User: The target is the signal recognition particle 19 kDa protein from Caldivirga, possibly just one domain of it. The binder is an antibody Fv, a heavy chain (HC) paired with a light chain (LC).
Target sequence: MGKKDYWVVWRINIDSTVSRSNGRVVPRQLAVDKPTLEEIAKAASMLGLKYEAHPEKKHPRHWFEEDYVGCIYVYKVDDYSRRSLIKKLAQIVKSSRRGG
Starting HC and LC sequences: VH: EVQLQQSGPELVQPGASVKISCKTSGYTISDLAFHWVKQSHGKSLEWIGGIYPVFGKISYKQSFKDKATLTVDKSSSTAYMELNSLTSEDSAVYYCATFGPGYWGQGTLVTVSA VL: DILLTQSPAILSVSPGERVSFSCRASQSVRKFLHWFQQRINGSPRLLIEYATKLQSGIPSRFSGSGSGTDFTLTINSVESEDIADYYCQQDYKDPITFGSGTKLEIK

Here is the predicted structure of the unmutated complex.
């Protein structure tokens, strides 16, 4: 039928303490040590993205692990990939910690 | 805390153009999305458009597509809106905003008089 | 374009009363409905985002409810500082649109 209008971005997708095999999708140097979902949601807001926060949703491959919970649904932007979006979110969260 | 400082009021003649600035402070974030809103005297808020530097995207309400031009200078964290071919219908207060964090500038009064 | 209809245009209440503002969308906006306060000579101020999320620094007497097409902003016990215009805004679909506003007056 229709594709989902959003991408799922997991907190662990940008977590420097998480391996790529366990769900990190950015290079470690772009990642952030134990990012909060609130930090990621604020980054999405700054970019003007539409999002829904889901702090209790569990990552399908790691549903037993508390450190592996939390995602946001980010509504898709034309001509922009999920991977590029996650990299930008990570950059903003990292920058916010230094500028904060 | 983000603060948005807009340029001062403008008194201009019909047919002229005006360029309003919106400088951010408190955070140095070059990729912040900006929105512009018109409020005519005694009337509701009307979205003009938004600029999304990260995505290289500018979105305009159709009625403003030929009236407004949005730009951003990332190095100074300043957003701009240029309004062209001004008429009395363009007299209003214009706001810049970052809807996501919810911050708004103080507004810029534009008065178009013959 | 998604039309947001706010009613009533004016609410006149006594201090301490509970007041509710209505916003109805012409089509579903899911939870992408936000509430702003604008005091006389002031800029809009975000109160509630995503229908129900109270913004930091906003008094707890403010709350929001609803989803889809019917939304409500509530002030549990109105104070004199709440004299303002209140707007709903959707950003589910472009163009972003605002309601026409409801003016709150205190008797």
């Amino acid at each position: 039928m229709g594709k989902k209008d959003y991408w799922v971005v997991w907190r662990i997708n940008i977590d420097s303490t998480v391996s790529r095999s366990n769900g990190r999708v950015v290079p470690r140097q772009l990642a952030v040590d134990k990012p909060t979902l609130e930090e990621i949601a604020k980054a999405a807001s700054m970019l003007g993205l539409k999002y829904e926060a889901h702090p209790e949703k569990k990552h399908p491959r790691h549903w037993f692990e508390e450190d592996y919970v939390g995602c946001i649904y980010v509504y898709k932007v034309d001509d922009y990939s999920r991977r590029s979006l996650i990299k930008k979110l990570a950059q903003i969260v990292k920058s916010s910690r230094r500028g904060g | 805390e983000v603060q948005l400082q807009q340029s001062g009021p403008e008194l201009v003649q019909p047919g002229a153009s005006v360029k309003i600035s919106c400088k951010t402070s408190g955070y140095t974030i070059s990729d912040l999305a900006f929105h512009w809103v018109k409020q005519s005297h005694g009337k509701s808020l009307e979205w003009i458009g938004g600029i999304y530097p990260v995505f290289g995207k500018i979105s305009y309400k159709q009625s403003f597509k030929d009236k407004a031009t949005l730009t951003v200078d990332k190095s100074s964290s300043t957003a701009y809106m240029e309004l062209n071919s001004l008429t009395s219908e363009d007299s209003a207060v214009y706001y810049c905003a970052t809807f996501g964090p919810g911050y708004w500038g103080q507004g810029t009064l534009v008065t178009v008089s013959a | 374009d998604i039309l947001l209809t706010q009613s009533p245009a004016i609410l006149s209440v006594s201090p301490g009363e509970r007041v509710s503002f209505s916003c109805r969308a012409s089509q579903s906006v899911r939870k992408f409905l936000h509430w702003f306060q604008q005091r006389i000579n002031g800029s809009p101020r975000l109160l509630i985002e995503y229908a129900t999320k109270l913004q930091s620094g906003i008094p707890s007497r403010f709350s929001g409810s609803g989803s889809g097409t019917d939304f409500t902003l509530t002030i549990n016990s109105v104070e004199s500082e709440d004299i303002a215009d209140y707007y709903c805004q959707q950003d589910y679909k472009d163009p972003i649109t605002f309601g026409s506003g409801t003016k709150l007056e205190i008797k």
Where does the antibody sit?

Expert: SRP19 is an RNA-binding protein that helps the signal recognition particle assemble. Numbering here is sequential along each chain, and a residue named without HC or LC is the target's. The modelled site centers on a greasy patch. HC I29, L32 and P101 lean on M46, and the backbone of HC A33 hydrogen-bonds with M46's backbone. HC F55 fills a pocket of L47, L49, V77 and Y80. Charge sits around it: HC D31 pairs with K88, and the LC covers K50, Y51 and Y75. Every structure and every verdict on binding here is computed; none is a laboratory measurement.

User: Then take the starting antibody as the reference, replaced only when a design is predicted to beat it. The first design combines HC Y27→W + HC L32→I + HC Y52→E + LC F32→W. HC Y27 has no steady contact, HC L32 touches M46, HC Y52 covers G48, and LC F32 lies against K50 and Y75. Is it a stronger binder than the reference, or a weaker one?

Expert: A much weaker one, by prediction, so the reference stays. The modelled pose is too uncertain to read new contacts from. HC Y52→E swaps an aromatic ring for a charge, which may hurt, but four edits came together and none can be singled out.

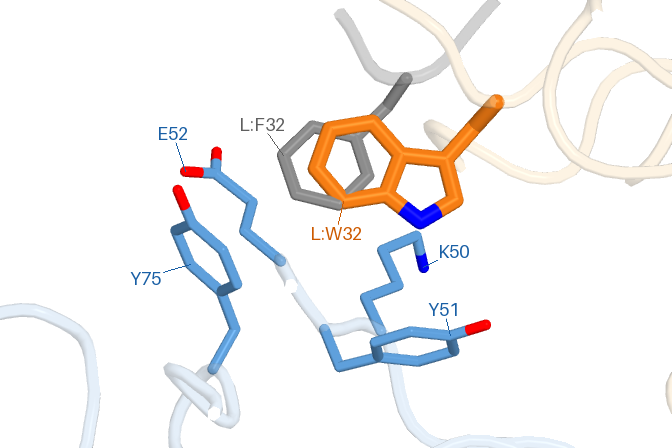
LC F32→W near target residues K50, Y51, E52 and Y75, with the old side chain gray, the new one orange and the target blue. Throughout, dashed lines are the polar contacts of just the one model drawn; the text counts only contacts that most of the models share.

User: Next is HC F99→G, in CDR-H3, where the phenylalanine has no steady contact. Does binding get better or worse?

Expert: Most likely neither; the prediction is about level, and the reference stays. G99 lightly meets S45 and M46, and the backbone of neighboring HC G100 gains a hydrogen bond with that of S45, while HC P101 loses its contact with M46. The old ring was doing little at the interface, so there was probably little to lose.

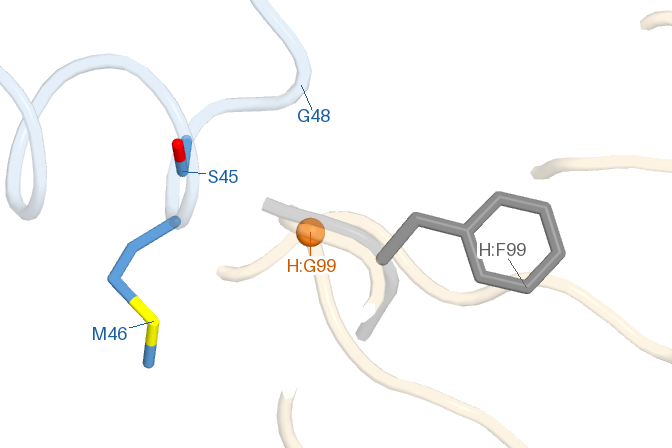
HC F99→G with target residues S45, M46 and G48, the old binder laid onto the new pose.

User: What about HC L32→K + HC F55→K + LC Y50→F + LC D91→E? HC L32 touches M46, HC F55 fills the L47, L49, V77 and Y80 pocket, LC Y50 stacks against Y51, and LC D91 only grazes K50. Does this sacrifice binding strength?

Expert: Yes, the prediction is that strength is sacrificed, and the reference is kept. No new contact can be read reliably. Two lysines replace greasy side chains at greasy contacts, a plausible cause, though the set doesn't separate the four edits.

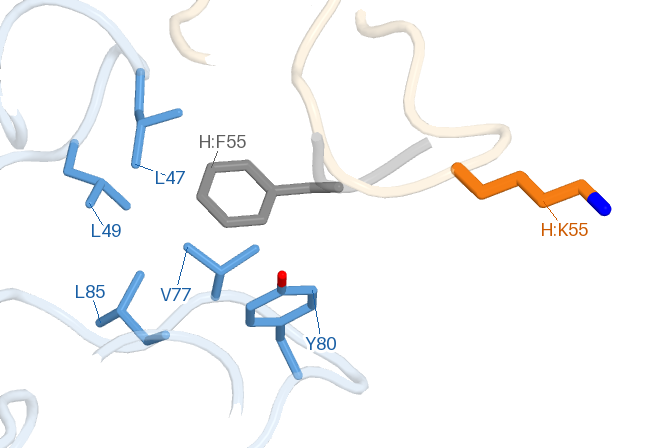
HC F55→K near target residues L47, L49, V77, Y80 and L85, the variant laid onto the earlier design's pose.

User: Now LC F32→W alone, in CDR-L1, where the phenylalanine rests on K50 and Y75. Is binding gained or reduced?

Expert: Neither; it is predicted to be essentially unchanged, so the reference stands. W32 reaches K50, Y51, E52 and Y75, and its side chain hydrogen-bonds to the backbone of Y51. Those extra contacts bring no predicted gain, and the model doesn't show why. The result also suggests that this edit alone doesn't explain the first design's failure.

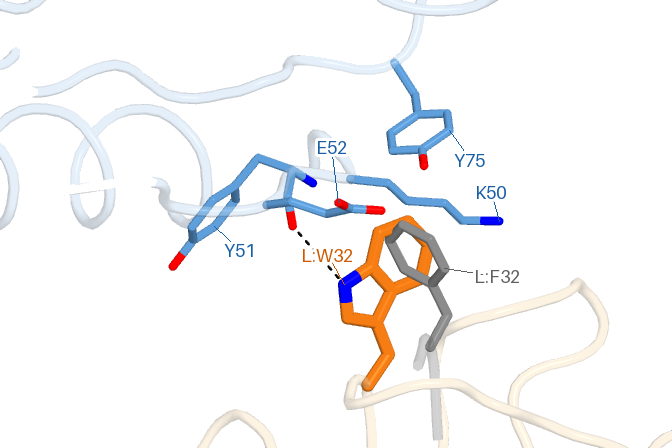
LC F32→W with target residues K50, Y51, E52 and Y75.

User: HC F55→Y is a small edit in CDR-H2, adding one hydroxyl to the ring that sits among L47, L49, V77 and Y80. Stronger or weaker?

Expert: Weaker, according to the prediction, and the reference stays. The new pose is not dependable enough to list contacts. The likely problem is polarity: a hydroxyl is a poor match for a mostly greasy pocket.

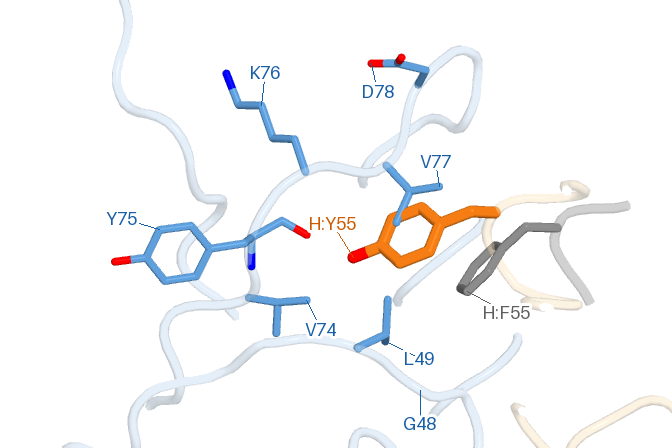
HC F55→Y near target residues G48, L49, V74, Y75, K76, V77 and D78, the variant laid onto the earlier design's pose.

User: HC Y27→K is in CDR-H1, at a tyrosine with no steady contact. Would you expect better or worse binding?

Expert: Most likely neither; the two are predicted to be about equal, and the reference remains. K27 makes slight contact with S96, G99 and G100, while HC P101 again lets go of M46. With no firm contact before and only a faint one after, a small effect is unsurprising.

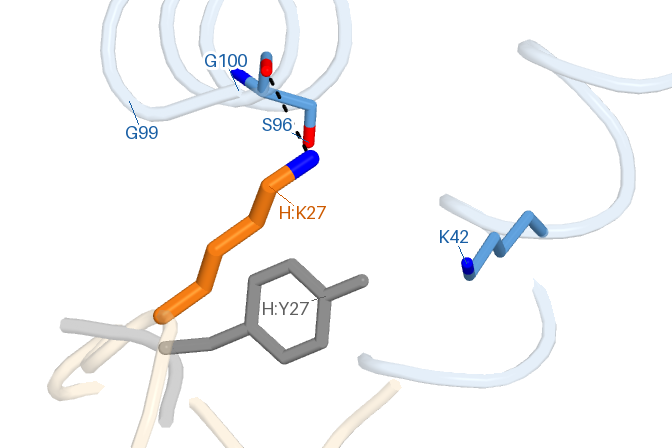
HC Y27→K with target residues K42, S96, G99 and G100.

User: Next, HC I29→L + HC L32→Q + HC F55→W + LC Y50→L. The first two positions touch M46, HC F55 fills its pocket, and LC Y50 meets Y51. Is strength sacrificed?

Expert: Yes, and by a large margin in the prediction; the reference is unchanged. The contacts can't be trusted in this pose. The edits put a polar glutamine against M46, a larger ring in the pocket and a ringless side chain at Y51. Any of these could contribute, but their shares can't be told apart.

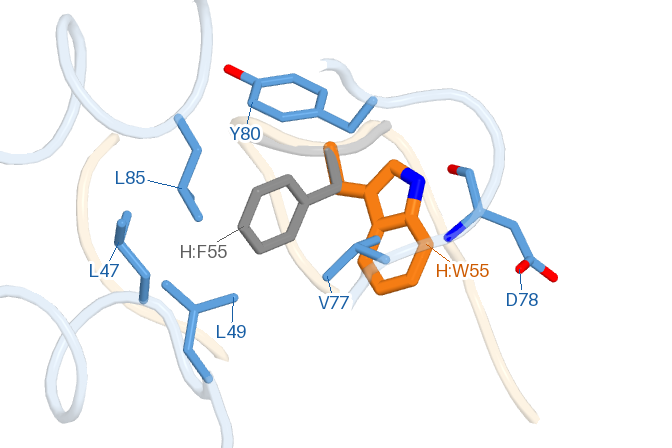
HC F55→W near target residues L47, L49, V77, D78, Y80 and L85, the variant laid onto the earlier design's pose.

User: HC F55→M keeps the pocket position greasy but gives up the ring that touches L47, L49, V77 and Y80. Is binding gained or reduced?

Expert: Reduced, on the prediction, so the reference holds. The pose shifts, and M55 keeps only a faint contact with L47. Being greasy seems not to be enough here; a flexible, ringless chain probably fills the pocket less well.

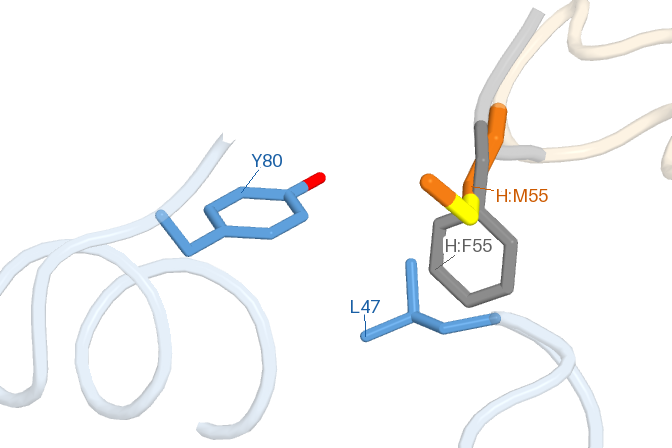
HC F55→M with target residues L47 and Y80, the old binder laid onto the new pose.

User: Consider HC I29→V + HC G100→N + LC K53→L + LC D91→L. HC I29 rests on M46, while HC G100, LC K53 and LC D91 lightly touch S45, Y51 and K50 respectively. Stronger or weaker?

Expert: It is predicted to be weaker, and the reference stays. No reliable new contacts emerge. The design trims a greasy side chain and removes two charged ones, but nothing here shows which edit matters.

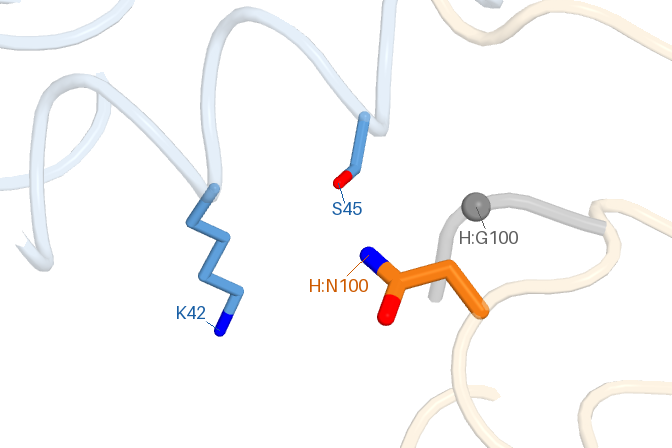
HC G100→N near target residues K42 and S45, the variant laid onto the earlier design's pose.

User: HC V54→A shrinks a CDR-H2 side chain that touches L47 and Y80. Better or worse?

Expert: Better, most likely, and this design becomes the new reference. A54 gives up the side-chain contacts, but its backbone now hydrogen-bonds to Y80. The smaller side chain may let the loop settle closer to the target.

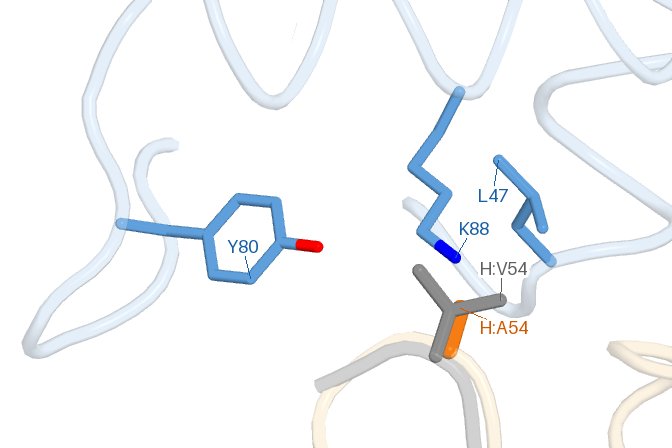
HC V54→A with target residues L47, Y80 and K88.

User: On that new reference, HC F55→L puts a smaller greasy side chain in the pocket of L47, L49, V77 and Y80. Does it sacrifice strength?

Expert: Yes, a loss is predicted, so the HC V54→A design remains the reference. L55 holds on to V77 alone, and HC I29 picks up S95 instead. Leucine is probably too small to replace the ring's broad contact.

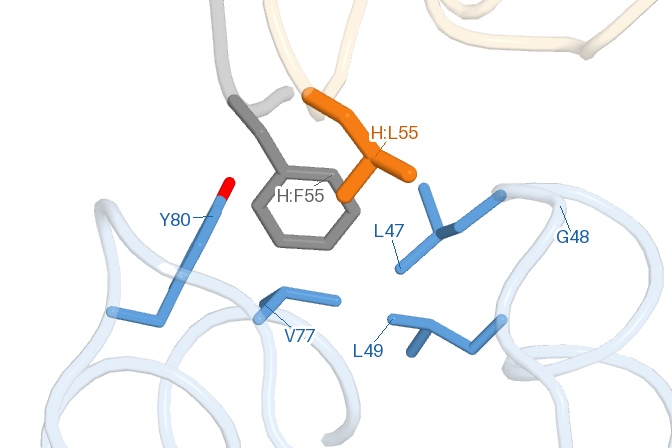
HC F55→L with target residues L47, G48, L49, V77 and Y80.

User: Now HC D31→N + HC F99→G + LC D91→S + LC D94→N. HC D31 has a salt bridge with K88, HC F99 has no steady contact, and both LC aspartates lightly touch K50. Is binding gained or reduced?

Expert: Gained, the prediction says, and all four edits carry forward into a new reference. N31 lightly touches M46 and L47, G99 meets S45 and M46, S91 still grazes K50, and N94 has no steady contact. Elsewhere, HC Y103 now rests on M46, and the side chain of LC Y50 hydrogen-bonds to Y51's backbone. Giving up a salt bridge would normally look costly, and the contacts don't fully explain the gain. HC F99→G was neutral alone on an earlier reference, but the credit still can't be divided.

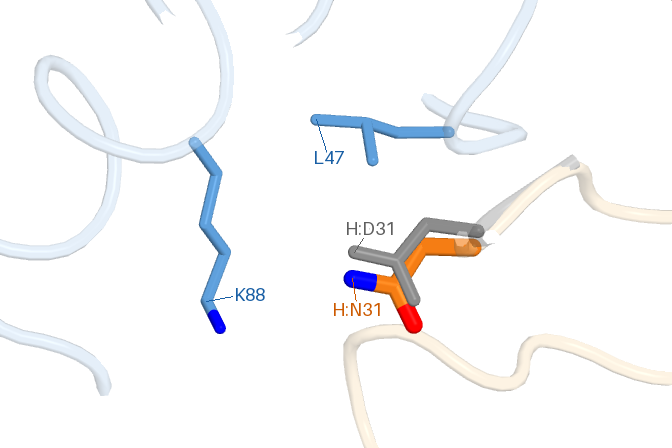
HC D31→N with target residues L47 and K88.

User: HC S30→W, in CDR-H1, replaces a serine that lightly touches I92. Stronger or weaker than this reference?

Expert: Far weaker, as modelled, and the reference is kept. The pose is too unsettled to give contacts. Size is the likely trouble: tryptophan is much bulkier than serine.

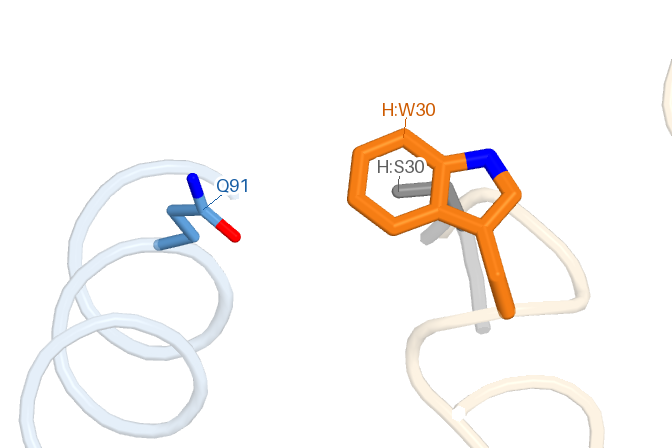
HC S30→W near target residue Q91, the variant laid onto the earlier design's pose.

User: LC K31→E reverses a charge in CDR-L1, at a residue without a steady contact. Better or worse?

Expert: Worse, most likely, so the reference stays. E31 lies close to E52, and two negative charges should repel each other. A residue can matter through charge even without firm contact.

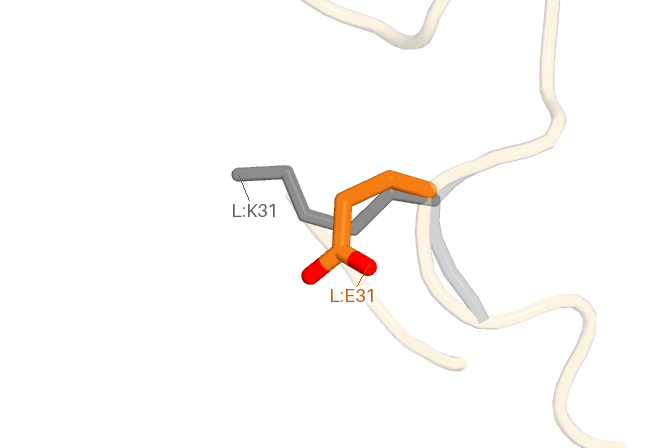
LC K31→E, with no target residue close enough to be drawn.

User: HC A33→L enlarges a CDR-H1 residue whose backbone hydrogen-bonds with that of M46 and whose side chain rests on L47. Is strength sacrificed?

Expert: Yes, heavily, in the prediction, and the reference doesn't change. No trustworthy contacts remain to describe. Leucine's extra bulk probably doesn't fit where alanine sits so close to the target.

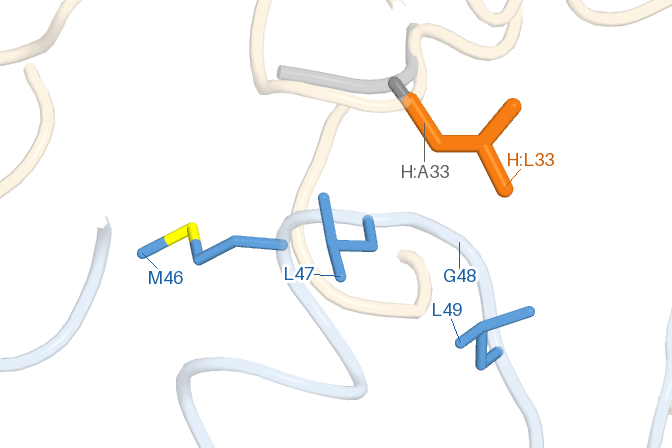
HC A33→L near target residues M46, L47, G48 and L49, the variant laid onto the earlier design's pose.

User: LC E49→W is in the framework, where the glutamate hydrogen-bonds to Y51. Gained or reduced?

Expert: Greatly reduced, by prediction; the reference stays. The new pose is unreliable. Tryptophan is bulky and can't carry glutamate's charge, so losing the bond to Y51 is a reasonable suspect.

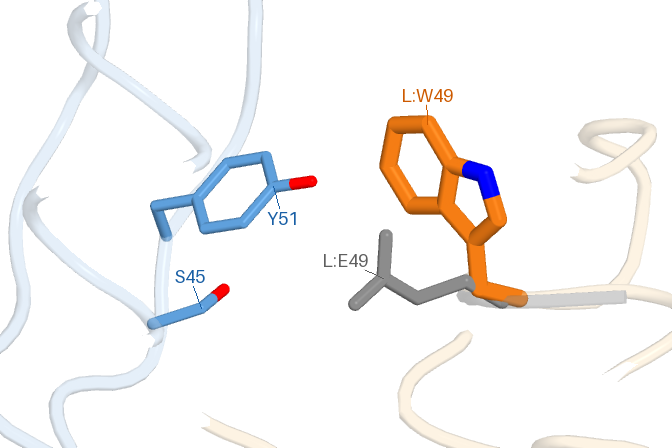
LC E49→W near target residues S45 and Y51, the variant laid onto the earlier design's pose.

User: HC P53→V changes a CDR-H2 proline that has no steady contact. Stronger or weaker?

Expert: Stronger, the prediction suggests, and it becomes the reference. V53 has no steady contact either. The changes appear elsewhere: HC Y52 reaches V77, LC F32 meets E52, and the backbone of LC S91 hydrogen-bonds to K50. Swapping proline for valine may let the loop adjust, but the contacts don't prove it.

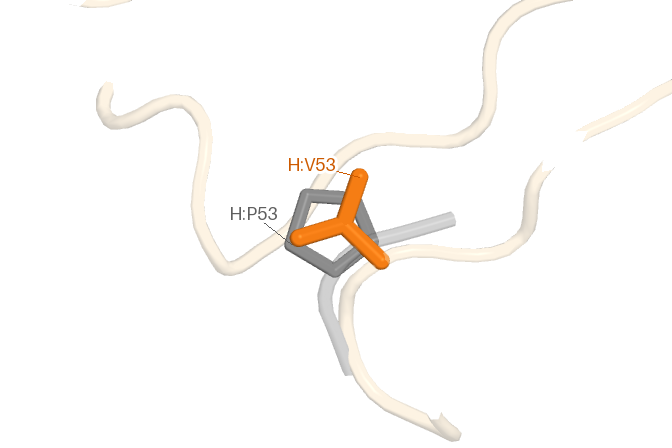
HC P53→V, with no target residue close enough to be drawn.

User: Which design ends up best overall?

Expert: That last one, predicted to bind far better than the starting antibody. It carries HC D31→N, P53→V, V54→A and F99→G, plus LC D91→S and D94→N.
Final HC and LC sequences: VH: EVQLQQSGPELVQPGASVKISCKTSGYTISNLAFHWVKQSHGKSLEWIGGIYVAFGKISYKQSFKDKATLTVDKSSSTAYMELNSLTSEDSAVYYCATGGPGYWGQGTLVTVSA VL: DILLTQSPAILSVSPGERVSFSCRASQSVRKFLHWFQQRINGSPRLLIEYATKLQSGIPSRFSGSGSGTDFTLTINSVESEDIADYYCQQSYKNPITFGSGTKLEIK

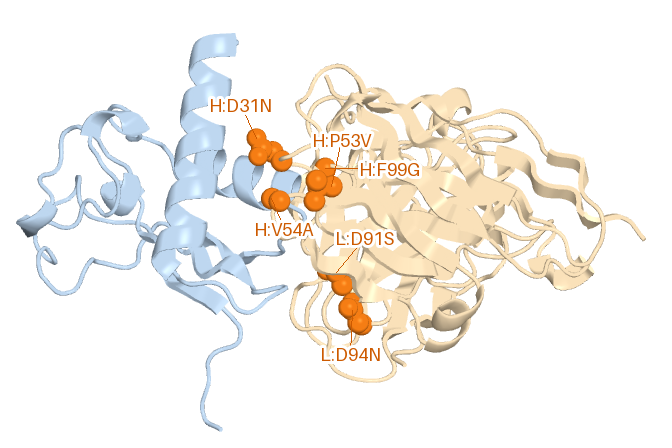
The whole final complex, target pale blue and binder pale orange, with the side chains that differ from the start as orange spheres.

User: So what does this target want from a binder?

Expert: The predictions favor a phenylalanine at HC 55, filling the pocket of L47, L49, V77 and Y80. Tyrosine, methionine and leucine each lose there alone, while lysine and tryptophan appear only in losing combinations. Around M46, they favor a small residue at HC 33, with its backbone bond intact, and a greasy one at HC 32, though HC 32 is never tested alone. HC 30 should stay small.

In CDR-H2, alanine at HC 54 and valine at HC 53 are both favored, the second without a clear contact to explain it. HC 27 tolerates lysine, and HC 99 tolerates glycine.

On the LC side, an aromatic ring at LC 32 suits K50 and Y75, and phenylalanine and tryptophan do about equally well. Positive charge fits the acidic side of the site: in the final model LC R30 pairs with E52 and LC K53 with E38, and a glutamate at LC 31 is disfavored. LC E49 is best left alone. The aspartates at HC 31, LC 91 and LC 94 seem dispensable as a group, but their separate effects remain unknown.

The things to avoid are polar or undersized replacements in the HC 55 pocket, bulk at HC 30 and HC 33, and negative charge near E52.